Nanobody design against a tetratricopeptide repeat protein

The surface this nanobody covers has two parts: a helical face of hydrophobic and aromatic side chains bordered by lysines, and a loop rich in serine and proline. The target is a tetratricopeptide repeat protein from an Atribacteria bacterium, possibly one domain of it. Every structure and binding effect here is computed rather than measured.

Target: MKALDLATSSSSPPSGNTGIIIYLNTRIGYIYYEKKKYSQAIKYLEKAEVMSPHYLEAVYYLGLSYDKIGEKEKARKFLSRVIELAPQSEFAQEAEKKLKKFE

Starting nanobody: EVQLLESGGGLVQPGGSLRLSCAASGREFFIFQVGWFRQAPGKGREFVATIDPFGGTTYYGDSVKGRFTISRDNSKNTAYLQMNSLRAEDTAVYYCAAWDLAVASSPSLKYPSYWGQGTQVTVSS

Folding the sequences together gives this model.
Amino acid sequence: MKALDLATSSSSPPSGNTGIIIYLNTRIGYIYYEKKKYSQAIKYLEKAEVMSPHYLEAVYYLGLSYDKIGEKEKARKFLSRVIELAPQSEFAQEAEKKLKKFE
Amino acid sequence: EVQLLESGGGLVQPGGSLRLSCAASGREFFIFQVGWFRQAPGKGREFVATIDPFGGTTYYGDSVKGRFTISRDNSKNTAYLQMNSLRAEDTAVYYCAAWDLAVASSPSLKYPSYWGQGTQVTVSS
């Protein structure tokens, strides 16, 4: 898997690939989420979401992380967005279950 | 707050091998892109190698490709640079560097977030 653009001089590191950076931040955020470090998860998931607002995995875990820190309105916002973006996805099915519990 | 400490430098003969280590402390290591740079006397700092937070992607400078291997062990908070087939031109201070990918405004690796103090590698007969 490629993380970086190769068009650099021998004295400089290669430029980063946007898609890889989105993926890496999402994966770091997911790991923090699994470790129950929700504020740290949000830091990395938000970076991925800002770079790609349609990256479902990041948006989903961002919603879950906000719920875990008590930010219910933000959690509802992001989980609803998962449903809007990909209503037939597994992420949307899980988001719907989670949103029902907010009631 | 992240501290990077290089070790493993020293004097080695041409054709020899050396393994550098970069131990990280202060923050969780798995969040960092990690790399190595080197600076020979009278020259600018040159990119050597970098490895993603999970070890899946590596890049090497053209002058070291095929001879050097970067790796990491996140359970030990340590990155490594295995240097084989060493040449006099590899003589330099080698610096460990780390990037926090969340704070970069773009996917640029030009400006590491943290630097180690460096370890000297000397390749001489």
């Amino acid at each position: 898997m490629k993380a970086l653009d190769l068009a650099t001089s021998s004295s400089s590191p290669p430029s980063g690939n946007t898609g890889i950076i989105i993926y890496l931040n999402t994966r770091i955020g997911y790991i923090y989420y699994e470790k129950k470090k929700y504020s740290q998860a949000i830091k990395y998931l938000e970076k991925a979401e800002v770079m790609s607002p349609h990256y479902l995995e990041a948006v989903y875990y961002l919603g879950l992380s906000y719920d875990k820190i008590g930010e219910k309105e933000k959690a509802r916002k992001f989980l609803s967005r998962v449903i809007e973006l990909a209503p037939q996805s597994e992420f949307a099915q899980e988001a719907e279950k989670k949103l029902k519990k907010f009631e | 707050e992240v501290q990077l400490l290089e070790s493993g430098g020293g004097l080695v003969q041409p054709g020899g091998s050396l393994r550098l280590s970069c131990a990280a402390s202060g923050r969780e290591f798995f969040i960092f892109q990690v790399g190595w740079f080197r600076q020979a006397p009278g020259k600018g700092r040159e990119f050597v190698a970098t490895i993603d937070p999970f070890g899946g992607t590596t890049y090497y400078g053209d002058s070291v490709k095929g001879r050097f291997t970067i790796s990491r062990d996140n359970s030990k908070n340590t990155a490594y640079l295995q240097m084989n087939s060493l040449r006099a031109e590899d003589t330099a201070v080698y610096y460990c560097a780390a990037w926090d990918l969340a704070v970069a405004s773009s996917p640029s690796l030009k400006y590491p977030s943290y630097w180690g103090q460096g370890t000297q590698v000397t390749v001489s007969s």

Numbering runs sequentially along each chain, not by an antibody scheme. Each trial mutates the binder and is compared with the parent, the best design so far.

Trial 1 is F30T+A104L. In CDR1, F30 packs against target I28, I31 and Y32, while in CDR3 the backbone of A104 hydrogen-bonds to target K47. Introducing the pair sharply decreases predicted affinity, and no reliable pose emerges. Losing the aromatic ring may be responsible, but the larger leucine could also contribute.

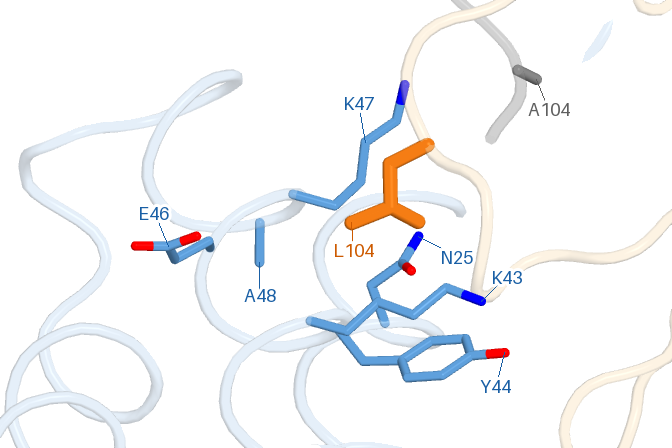
A104L overlaid on the parent's pose near target K43, Y44 and K47, with the old side chain gray, the new one orange and target residues blue. Throughout, dashed lines are the polar contacts of just the one model drawn; the description keeps to bonds found in a majority of the models.

Trial 2 is I31T+D100Y. The binder's I31, in CDR1, rests on target I28, Y32 and Y44. D100, in CDR3, forms a salt bridge with target K43 and a hydrogen bond to Y44. With both mutations, binding is expected to weaken greatly. The binder cannot be placed with confidence, perhaps because one site loses hydrophobic surface and the other its complementary charge.

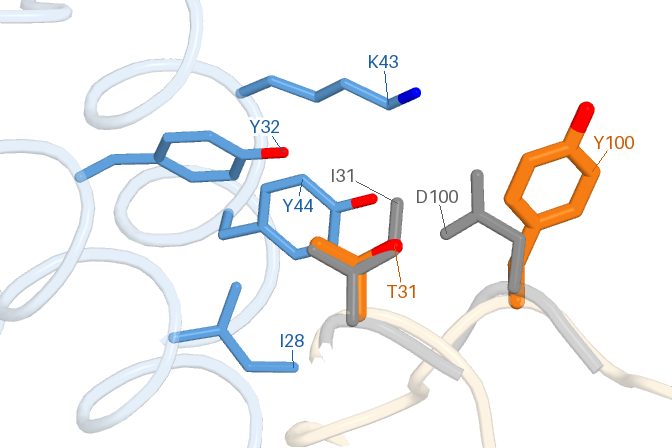
I31T+D100Y overlaid on the parent's pose, with target I28, Y32, K43 and Y44.

Trial 3, A102V+P107A, changes CDR3 twice. A102 lies against target K43 and Y44, and P107 touches target G16, sharing a backbone hydrogen bond with it. The variant's affinity is estimated to be far below the parent's, with no dependable pose. Valine may crowd a tight site, or alanine may loosen the loop.

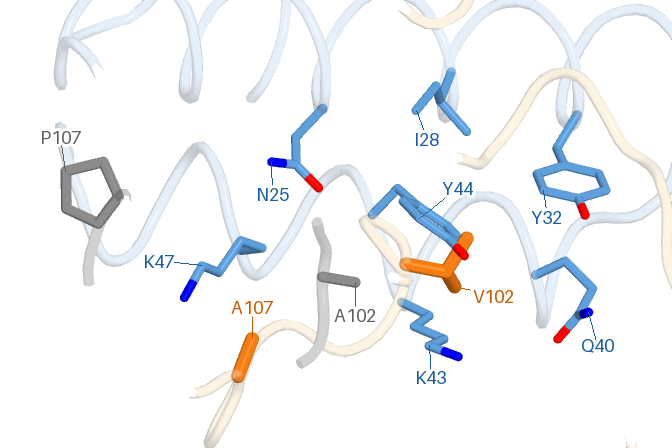
A102V+P107A overlaid on the parent's pose, with target Q40, K43, Y44 and K47.

Trial 4 is F30D alone, replacing the ring that covers target I28, I31 and Y32. The substitution greatly reduces predicted affinity and leaves the pose uncertain. This patch probably needs hydrophobic cover, and a carboxylate buried there would give up water without adequate compensation.

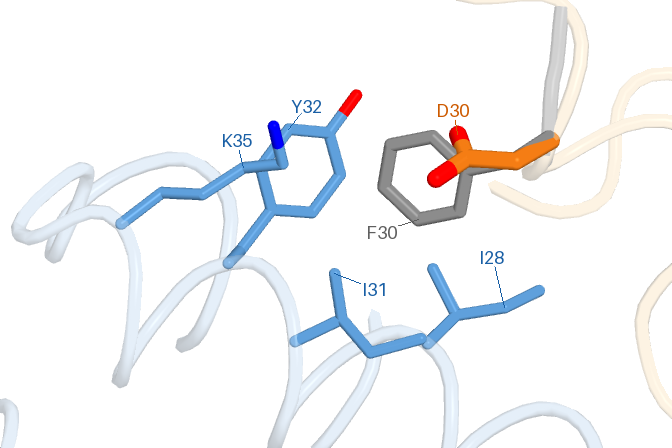
F30D overlaid on the parent's pose, with target I28, I31 and Y32.

Trial 5 is R27M+A102V. The binder's R27, in CDR1, sits near the like charge of target K43, and A102 packs on K43 and Y44. Introducing these mutations lowers computed affinity by a wide margin, without a trustworthy pose. Removing a repulsion should help in principle, so suspicion falls on A102V, shared with trial 3, though it is never tested alone.

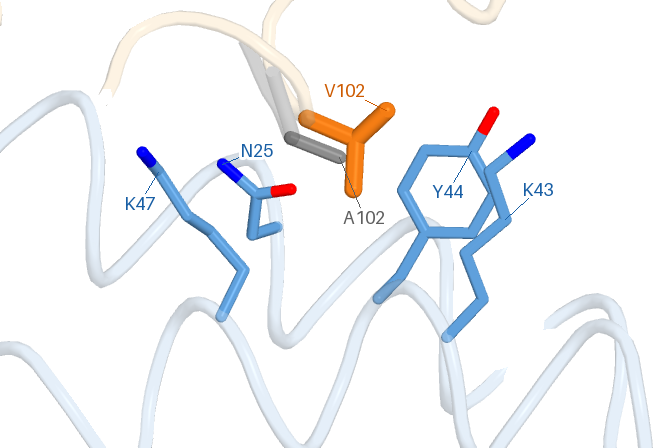
A102V beside target N25, K43, Y44 and K47.

Trial 6 is P107F, at the proline that meets target G16. If it is introduced, binding is predicted to weaken. F107 packs on target T18 instead, and the binder's D62 picks up target S10, but the backbone bond to G16 disappears. Proline's ring probably holds the loop in a shape that favors that bond.

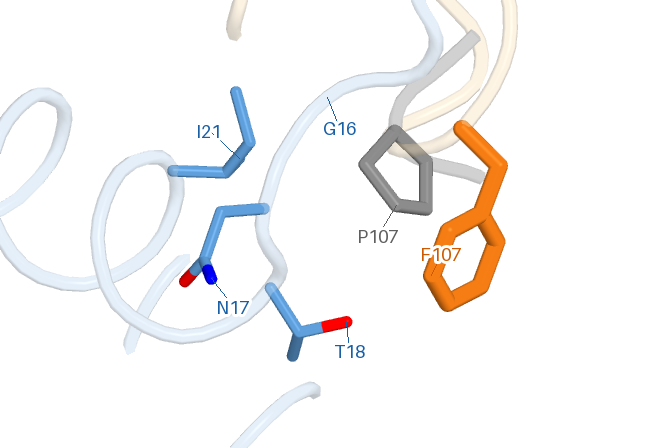
P107F beside target G16, N17, T18 and I21.

Trial 7 is Y59T+L101K. In CDR2, Y59 packs on target P14, and in CDR3, L101 packs on target L24. The variant's estimated affinity is much lower than the parent's, and its position is unresolved. Two hydrophobic contacts are at stake, and either the shorter threonine or the charged lysine could be the cause.

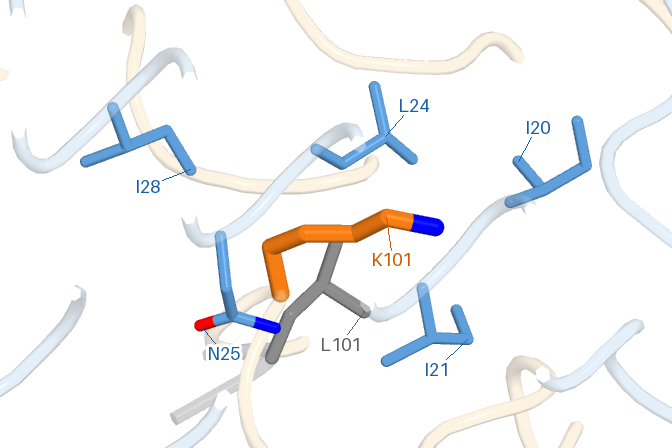
L101K overlaid on the parent's pose, with target I21, L24, N25 and I28.

Trial 8, P107L, returns to the proline bonded to target G16. The substitution reduces modelled affinity. Leucine only grazes G16, and the backbone bond is again missing. Two different hydrophobic replacements now point to loop geometry as proline's likely contribution.

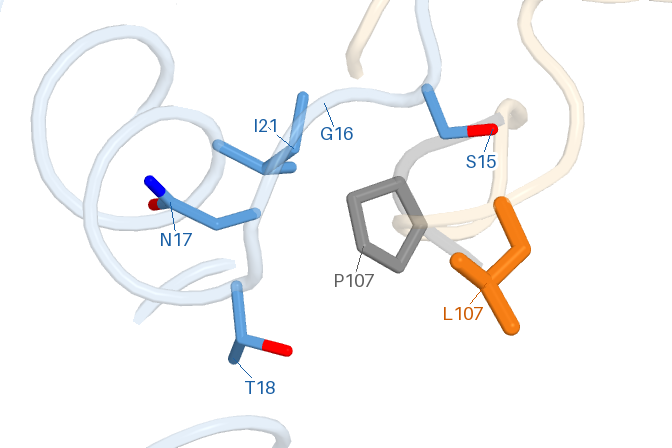
P107L beside target S15, G16, N17 and T18.

Trial 9 is Y59W, at the tyrosine lying on target P14. Introducing it leaves predicted affinity essentially unchanged, so the parent stays. Tryptophan keeps P14 and also reaches target L4 and L6. Either ring seems able to cover the proline, and the added contacts bring no evident benefit.

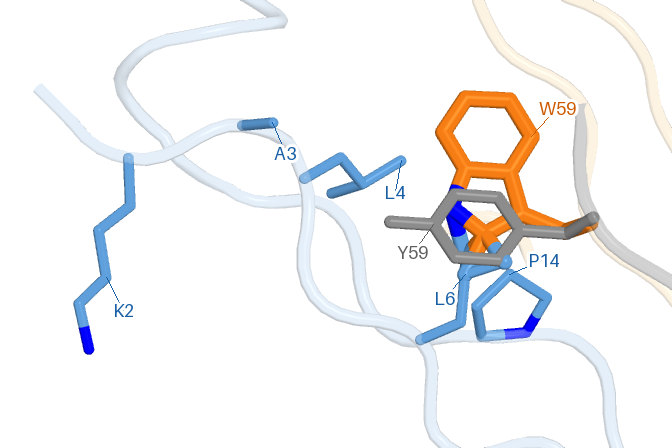
Y59W beside target L4, L6 and P14.

Trial 10, F54V+Y59R, changes CDR2 twice. F54 spans target L24, R27, I28 and I31, and Y59 covers target P14. With this pair, binding is expected to weaken severely, and no convincing pose is found. Valine is probably too small to span four residues, although the loss of the tyrosine may matter too.

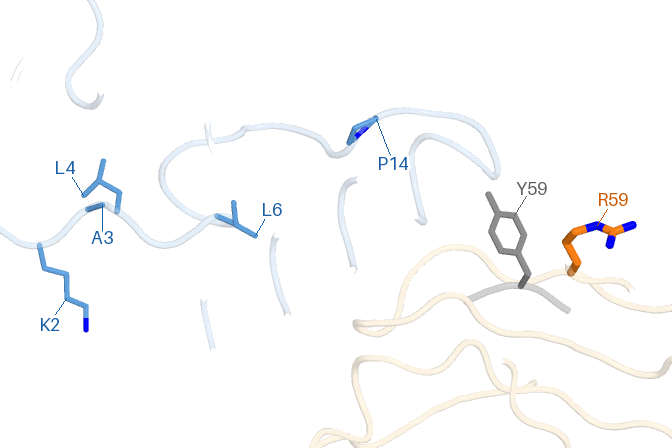
Y59R beside target L4, L6 and P14.

Trial 11 is F30M+P107T, changing the ring on target I28, I31 and Y32 and the proline at target G16. Affinity is estimated to fall far below the parent's, with no secure placement. Both positions have already proved sensitive, so we cannot tell whether methionine alone could stand in for phenylalanine.

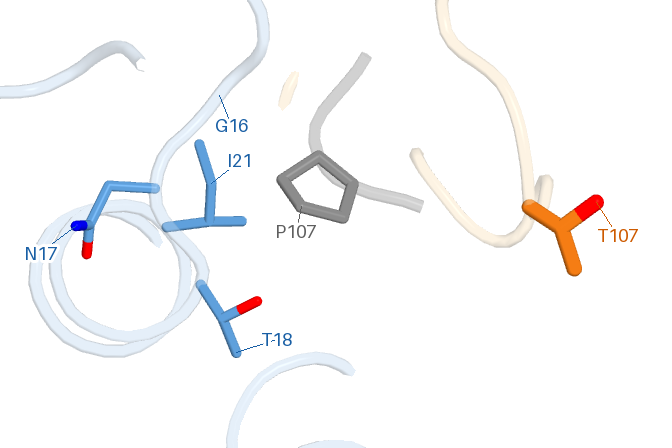
P107T overlaid on the parent's pose, with target G16, N17 and T18.

Trial 12 is Y59K+S108K. Y59 rests on target P14, whereas S108, in CDR3, has no consistent target contact. The substitutions strongly reduce predicted affinity, and the model settles on no clear pose. Added positive charge may suit this lysine-rich target poorly. Every nonaromatic residue tried at 59 has also fared badly, but always alongside another mutation.

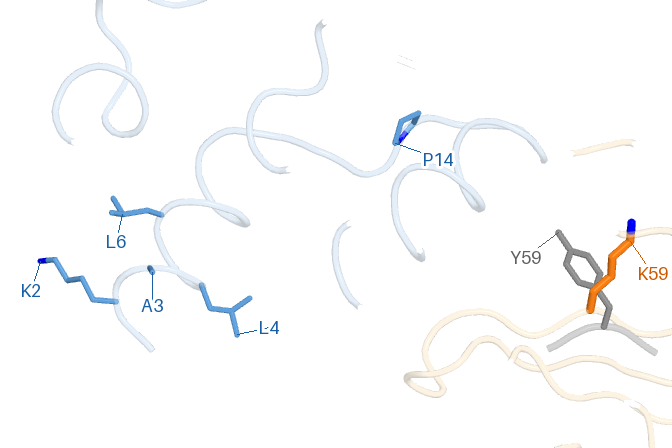
Y59K beside target L4, L6 and P14.

Trial 13 is E28D+A104V. In CDR1, E28 packs on and hydrogen-bonds to target Y32 and forms a salt bridge with target K37. A104 bonds through its backbone to target K47. Introducing the pair increases predicted affinity, and this variant becomes the parent. D28 keeps both Y32 interactions but loses the salt bridge, while V104 keeps the K47 bond. These contacts do not explain the gain, and neither mutation can be credited alone.

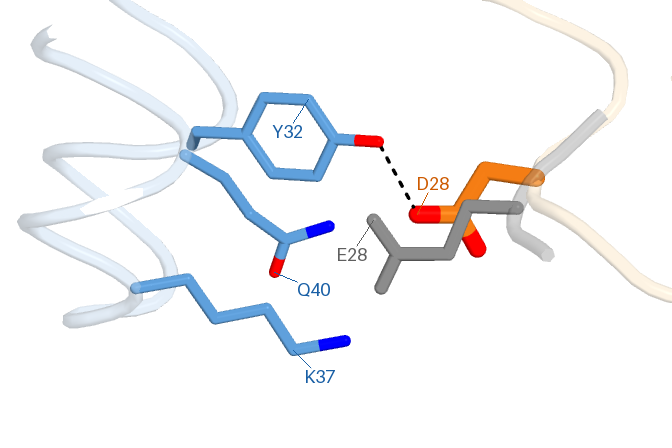
E28D beside target Y32, K37 and Q40.

Trial 14 is I31V, at the binder isoleucine touching target I28, Y32 and Y44. If it is introduced, binding is predicted to improve, and the mutation is carried forward. Valine touches the same three residues with one carbon fewer. It may fit more comfortably, though the contacts themselves offer no explanation.

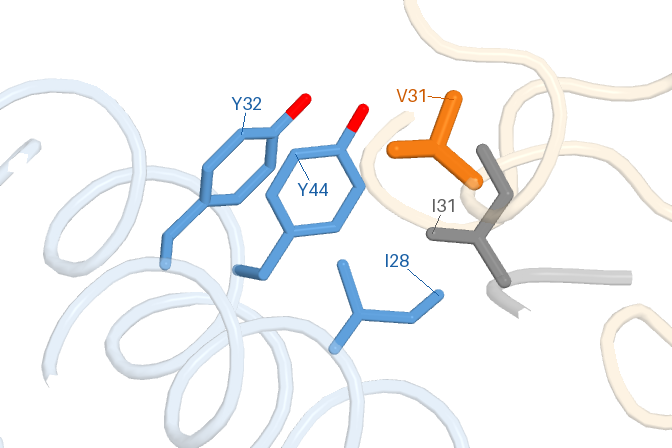
I31V beside target I28, Y32 and Y44.

Trial 15 is V31D, replacing the valine now set against target I28, Y32 and Y44. The variant's affinity is estimated to be far lower than the parent's, and no reliable pose remains. Aspartate is similar in size, so its charge is the likely problem in this largely nonpolar site. V31 stays.

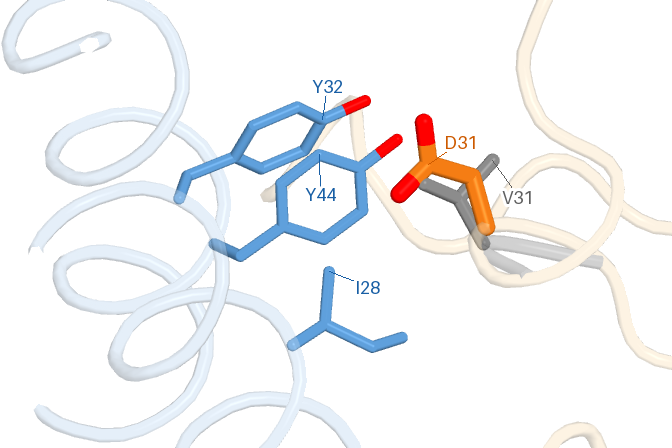
V31D overlaid on the parent's pose, with target I28, Y32 and Y44.

Trial 16 is L101Y+S106V, both in CDR3. In the parent, L101 packs on target L24 and bonds through its backbone to N25, while S106 just brushes target K47. The substitutions enhance predicted affinity, and both are kept. Y101 retains the N25 bond and covers target I21, L24, N25 and I28, while V106 rests on target N17.

The pose also shifts. The binder's P53 gains target I28, A102 gains a backbone bond to target K47, and V104 reaches target I21. In exchange, V31 leaves target I28, and framework residues E46 and F47 lose, respectively, their packing and backbone bond with target S11. Broader hydrophobic coverage plausibly outweighs these losses, but the two mutations' shares cannot be separated.

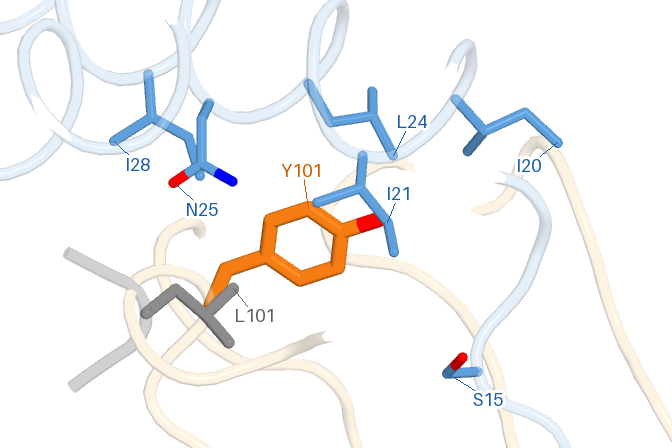
L101Y beside target I21, L24, N25 and I28.

The best design overall carries E28D+I31V+A104V+L101Y+S106V. It is predicted to bind far better than the starting nanobody, and its modelled interface is confident.

Final nanobody: EVQLLESGGGLVQPGGSLRLSCAASGRDFFVFQVGWFRQAPGKGREFVATIDPFGGTTYYGDSVKGRFTISRDNSKNTAYLQMNSLRAEDTAVYYCAAWDYAVVSVPSLKYPSYWGQGTQVTVSS

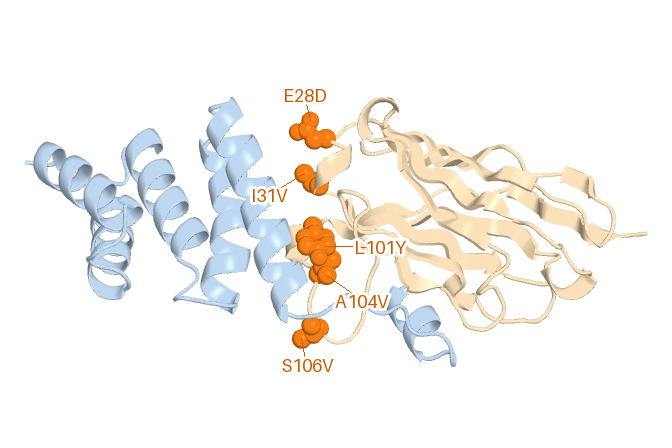
The final complex, with the target pale blue, the binder pale orange and side chains that differ from the start as orange spheres.

The predictions favor hydrophobic cover for the target's I21, L24, I28, I31 and Y32, supplied by aromatic residues at binder positions 30, 54 and 101, with a compact valine at 31 against target Y32 and Y44. At the edges, the binder's D28 hydrogen-bonds to target Y32, D100 pairs with target K43, and small A102 and V104 make backbone bonds to target K47. The evidence is most direct for F30 and V31, since the other positions change only in pairs.

Along the target's P13 to G16 loop, the predictions favor an aromatic residue at binder position 59 and proline at 107, which ends up hydrogen-bonded to target S15. Framework F37 and F47 and the CDR3 residue L109 add packing on that loop. The predictions argue against aspartate at binder positions 30 and 31 and against bulky replacements for P107. More tentatively, they discourage enlarging A102, shrinking F54, removing the charge at 100, or placing positive charges at 59, 101 or 108.